Client: The target is bacterial methionine aminopeptidase: MNDRIVLKAPWELSLLRRSNRLVAETLAALAQRVRPGVITLELDRFAEAYLLAHGAKPAFKGYRNYPFTLCTSINEQVVHGLPSDRKLEEGDILSLDMGAIVEGYYGDSAITVPVGRISAEAERLLRVTRECLDRAIAAARNGACLADISSAVQAHAEANGFSIVRVFVGHGIGKELHEAPQIPNFVDPGRGRGPMLKPGMVLAIEPMVNAGGPEVRVLPDQWTAVTADGSLSAHFEHTVAITENGTEVLTALEGAPA

The starting minibinder is: MFSLYGDIFRYLDSEEDQRILLFVIKGYYMSFKLISDEQYDELIEVLKERKKNSKDSSREARLEFFKKLVKVLFGDDVDAEELFEEFEEEEE

Consultant: Every structure and outcome here is computed, and none is measured.

Client: The first variant changes binder leucine 4 to proline and tyrosine 29 to serine. Leu4 grazes target Arg64; Tyr29 hydrogen-bonds to the target's Val167 backbone and meets Val169 and Gln182. Is this likely to harm binding?

Consultant: No, a large benefit is predicted. Pro4 makes a backbone hydrogen bond to target Arg64 and rests against His178, while Ser29 makes only faint contact. Binder Met1 and Ser3 gain backbone bonds to target Glu206 and His80. Proline's rigidity and serine's smallness may help the binder settle. Both enter the baseline.

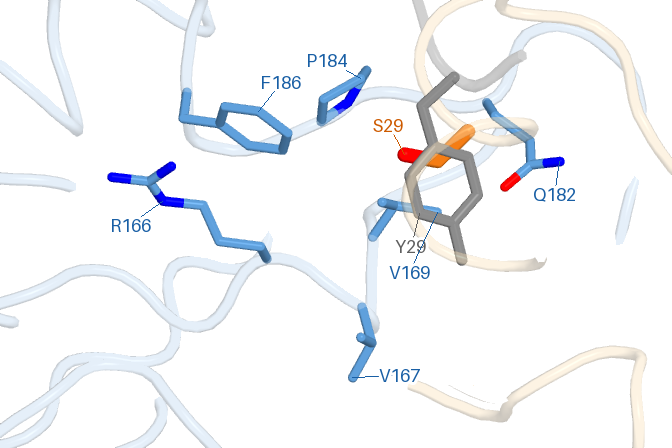
Tyrosine 29 (gray) to serine (orange), with target Val167, Val169 and Gln182 in blue. These views use one predicted model apiece and draw its polar contacts as dashes; the description keeps to bonds found in a majority of the models.

Client: Next, phenylalanine 9 to aspartate and tyrosine 40 to glutamine. The originals touch target Val218 and Arg64, respectively. Does binding improve on the baseline?

Consultant: No, predicted binding declines sharply. No reliable bound arrangement emerges, so new contacts are unknown; a charge beside hydrophobic Val218 may be unfavorable.

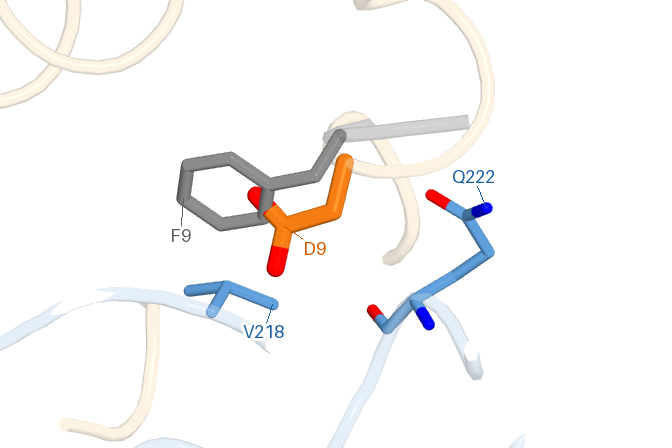
Phenylalanine 9 to aspartate, overlaid on the earlier pose, with target Val218 and Gln222.

Client: How is binding affected by serine 31 to glutamine and phenylalanine 32 to tyrosine? Ser31 brushes target Arg191; Phe32 lies against target Leu146, Pro184, Gly194 and Pro195.

Consultant: Positively, in the prediction. Tyr32 keeps that packing and hydrogen-bonds to the target's Gly192 backbone, while Gln31 has no lasting contact. The added hydroxyl is a plausible cause, though not isolated. Both are carried forward.

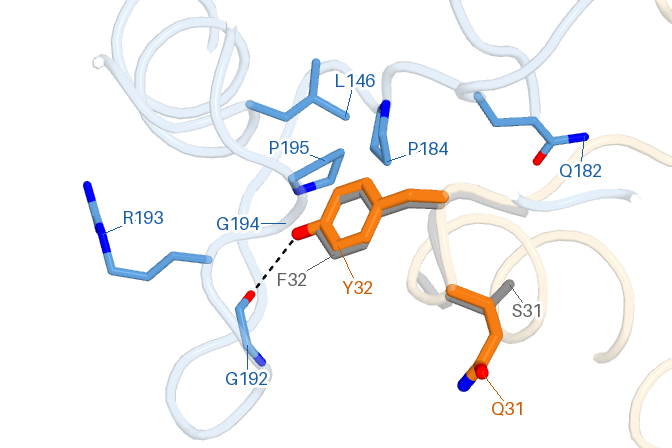
Phenylalanine 32 to tyrosine and serine 31 to glutamine, with target Leu146, Pro184 and Gly192.

Client: Binder Asp7 hydrogen-bonds to target Asn65, and binder Gln18 to the target's Val218 backbone. True or false: aspartate 7 to glutamate with glutamine 18 to tyrosine would favor binding.

Consultant: False; it is predicted to disfavor binding strongly. Glu7 loses Asn65, Tyr18 bonds to target Val216 instead, and binder Met1, Ser3 and Pro4 lose backbone bonds. The longer side chains may displace the binder's N-terminus.

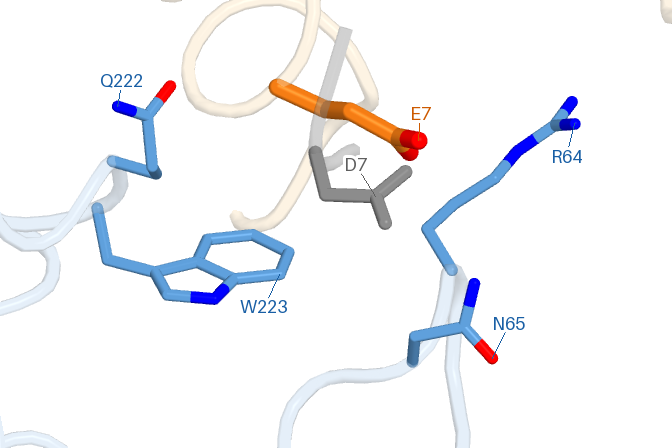
Aspartate 7 to glutamate, with target Arg64, Asn65 and Trp223.

Client: Binder Ser29 skims target Val169 and Gln182; binder Tyr32 bonds to target Gly192. My colleague thinks serine 29 to tyrosine with tyrosine 32 to phenylalanine weakens binding. Is that so?

Consultant: Yes, predicted binding is far weaker. Tyr29 regains its bond to target Val167, but Phe32 cannot make the Gly192 bond, and binder Ser3 loses its bond to target His80. Bulk at 29 may gain local contact at the expense of fit elsewhere.

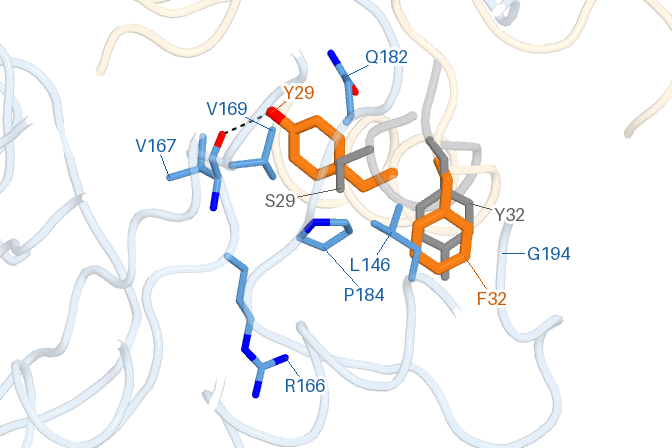
Tyrosine 32 to phenylalanine and serine 29 to tyrosine, with target Leu146, Val167 and Pro184.

Client: Are tyrosine 32 to glycine and leucine 34 to methionine likely to be harmful? Tyr32 covers target Leu146 and Pro184; Leu34 contacts target Asn2, His178, Glu179 and Ala180.

Consultant: Yes, very harmful by prediction, with no dependable placement of the binder. Glycine removes the ring and loosens the loop, which probably matters more than the conservative change at 34.

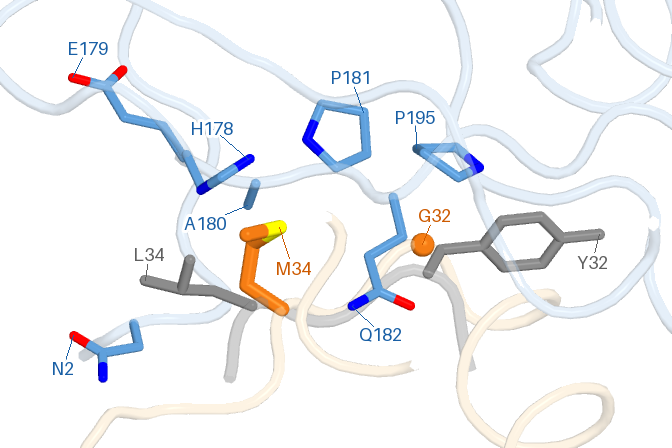
Leucine 34 to methionine and tyrosine 32 to glycine, with target Asn2, His178 and Pro195.

Client: Binder Phe2 sits among target Phe60, Tyr63, Tyr66, Cys71, His80, Leu177 and Trp223; binder Tyr28 hydrogen-bonds to target Asn2. Do phenylalanine 2 to leucine and tyrosine 28 to histidine improve binding?

Consultant: No, modelled binding is on a par, so the baseline stays. Leu2 keeps the aromatic neighbors, while His28 holds no stable contact. This pocket apparently accepts a hydrophobic side chain without a ring.

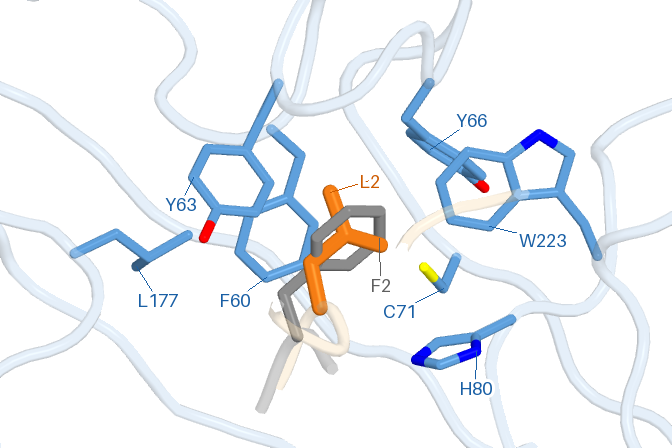
Phenylalanine 2 to leucine, with target Phe60, Tyr63, Tyr66 and Trp223.

Client: How is binding affected by glutamine 18 to glutamate and tyrosine 32 to glycine? Gln18 bonds to target Val218, and Tyr32 covers the target's Leu146 patch.

Consultant: Very negatively, as computed, and the binder finds no convincing position. Losing the ring may again be responsible, though glutamate also cannot donate a hydrogen bond as glutamine does.

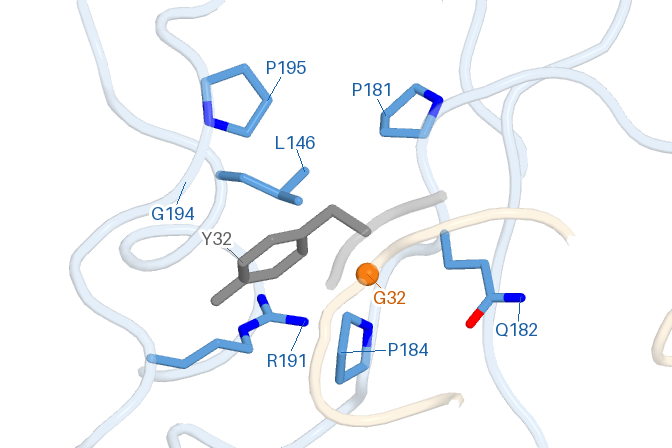
Tyrosine 32 to glycine, with target Leu146, Pro184 and Pro195.

Client: Binder Tyr32 also reaches target Gly192 through Pro195, and binder Tyr40 leans on target Arg64. True or false: tyrosine 32 to leucine with tyrosine 40 to phenylalanine would favor binding.

Consultant: False; a large loss is expected. Phe40 still meets Arg64, but Leu32 retains only target Leu146 and Pro184. Hydrophobicity alone seems insufficient where a flat ring can span the patch.

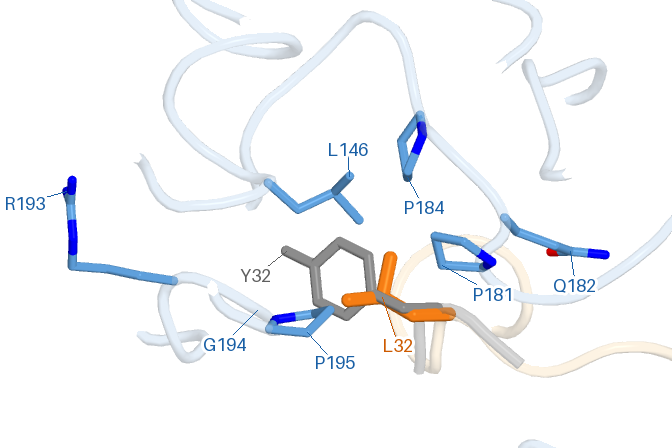
Tyrosine 32 to leucine, with target Leu146, Pro184, Gly194 and Pro195.

Client: Binder Pro4 contacts target Arg64 and His178; binder Ser29 lightly touches target Val169. My colleague expects poorer binding from proline 4 to leucine with serine 29 to tyrosine. Do you agree?

Consultant: Yes, predicted binding is much poorer. Leu4 packs against Arg64 and Tyr29 bonds to target Val167, yet binder Met1 and Ser3 lose backbone bonds to target Glu237 and His80. This reversal again suggests that seating the N-terminus outweighs extra packing at 29.

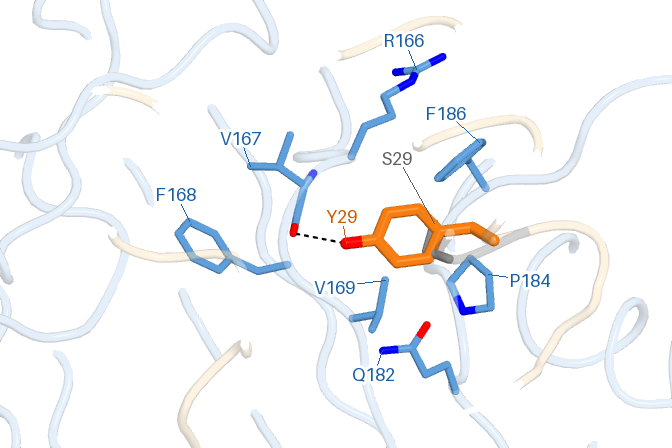
Serine 29 to tyrosine, with target Val167, Val169 and Phe186.

Client: Are phenylalanine 2 to tyrosine and phenylalanine 9 to valine likely to hurt? Phe2 fills the target's aromatic pocket, and Phe9 touches target Val218.

Consultant: Yes, they are predicted to hurt. Val9 keeps Val218, but Tyr2 leaves the pocket and hydrogen-bonds to target Gln182, while binder Met1 moves in and loses its bond to target Glu206. The pocket may not accommodate the hydroxyl.

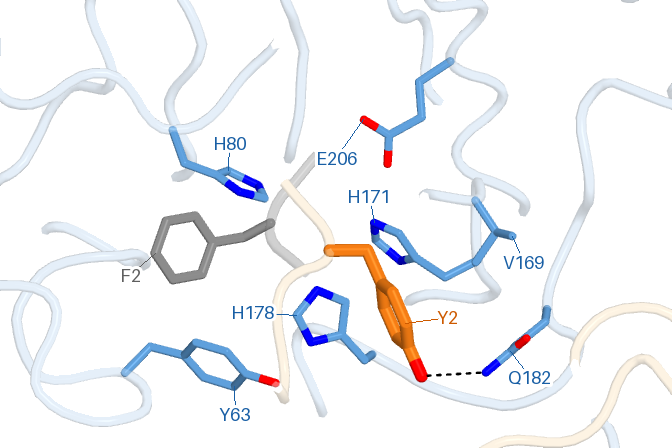
Phenylalanine 2 to tyrosine, with target His171, His178 and Gln182.

Client: Binder Phe9 and Gln18 both contact target Val218. Do phenylalanine 9 to tyrosine and glutamine 18 to arginine improve on the baseline?

Consultant: No, computed binding falls steeply. Tyr9 keeps its contact, but Arg18 loses the backbone hydrogen bond and only grazes target Val218 and Gln222. Arginine may be too long for this spot.

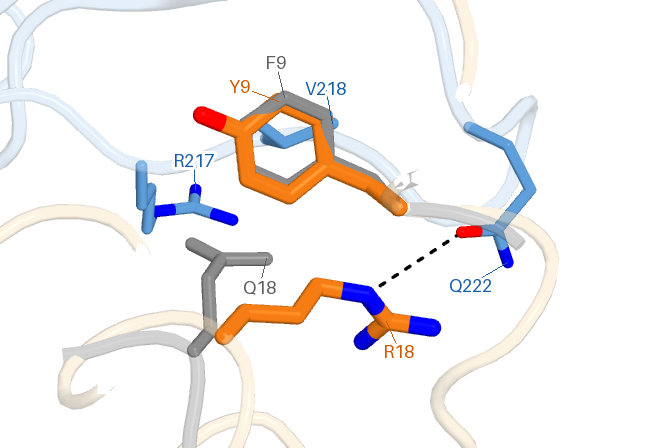
Phenylalanine 9 to tyrosine and glutamine 18 to arginine, with target Arg217, Val218 and Gln222.

Client: How is binding affected by phenylalanine 2 to leucine with leucine 34 to methionine? Phe2 occupies the aromatic pocket; Leu34 meets target Asn2 and His178 through Ala180.

Consultant: Positively, by prediction, and both join the baseline. Leu2 stays in the pocket, Met34 reaches target Gln182, and binder Met1 gains a backbone bond to target His80, although binder Tyr32 loses its bond to target Gly192. The pair may seat the N-terminus better. Neither replacement appears alone, so the credit is uncertain.

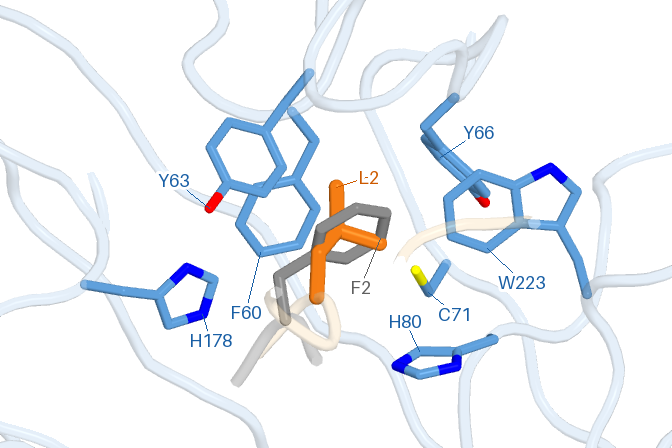
Phenylalanine 2 to leucine, with target Phe60, Tyr66, His80 and Trp223.

Client: Binder Leu2 touches target Phe60, Tyr63, Tyr66 and Trp223; binder Asp7 bonds to target Asn65. True or false: leucine 2 to valine with aspartate 7 to leucine would favor binding.

Consultant: False; predicted binding is far worse. Val2 keeps the same neighbors, but Leu7, against target Arg64 and Trp223, loses the Asn65 bond. Binder Met1 and Pro4 also lose backbone bonds. Asp7 may brace this segment, though valine could also underfill the pocket.

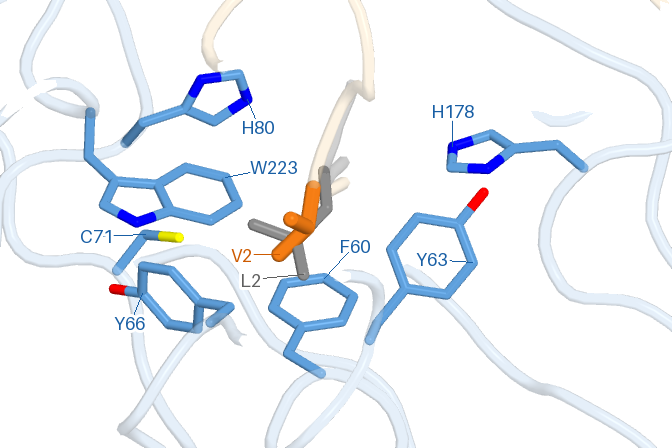
Leucine 2 to valine, with target Phe60, Tyr63, Tyr66 and Trp223.

Client: Which design is best overall?

Consultant: The one carrying Leu2, Pro4, Ser29, Gln31, Tyr32 and Met34, predicted to bind far better than the start: MLSPYGDIFRYLDSEEDQRILLFVIKGYSMQYKMISDEQYDELIEVLKERKKNSKDSSREARLEFFKKLVKVLFGDDVDAEELFEEFEEEEE

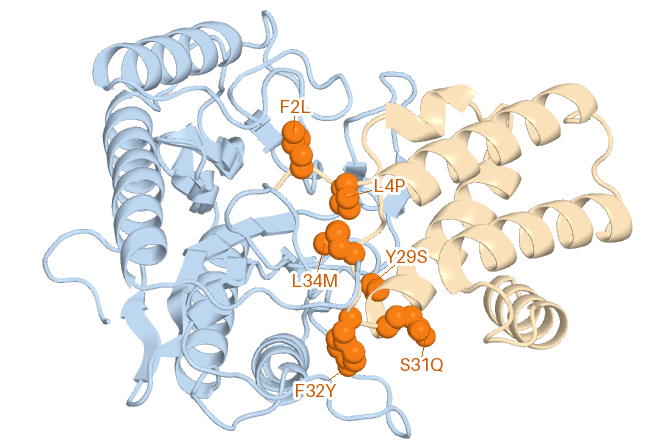
The final complex, with the target pale blue, the binder pale orange and side chains that differ from the start as orange spheres.

Client: What does this target want from a binder?

Consultant: The predictions favor a well-seated N-terminus, with the binder's Met1 backbone bonding to target His80, Asp97, Glu206 and Glu237, and leucine or phenylalanine at 2 in the aromatic pocket. They favor proline at 4 paired with small serine at 29, and polar side chains of suitable reach: Asp7 for target Asn65, Gln18 for the target's Val218 backbone. An aromatic ring at 32 suits the target's Leu146 and Pro184 patch, with flexible, hydrophobic methionine nearby at 34.

Because replacements come in pairs, individual blame is inferred. Still, the predictions argue against tyrosine at 2 or 29, a negative charge at 9, losing the ring at 32, and disturbing the hydrogen bonds at 7 and 18.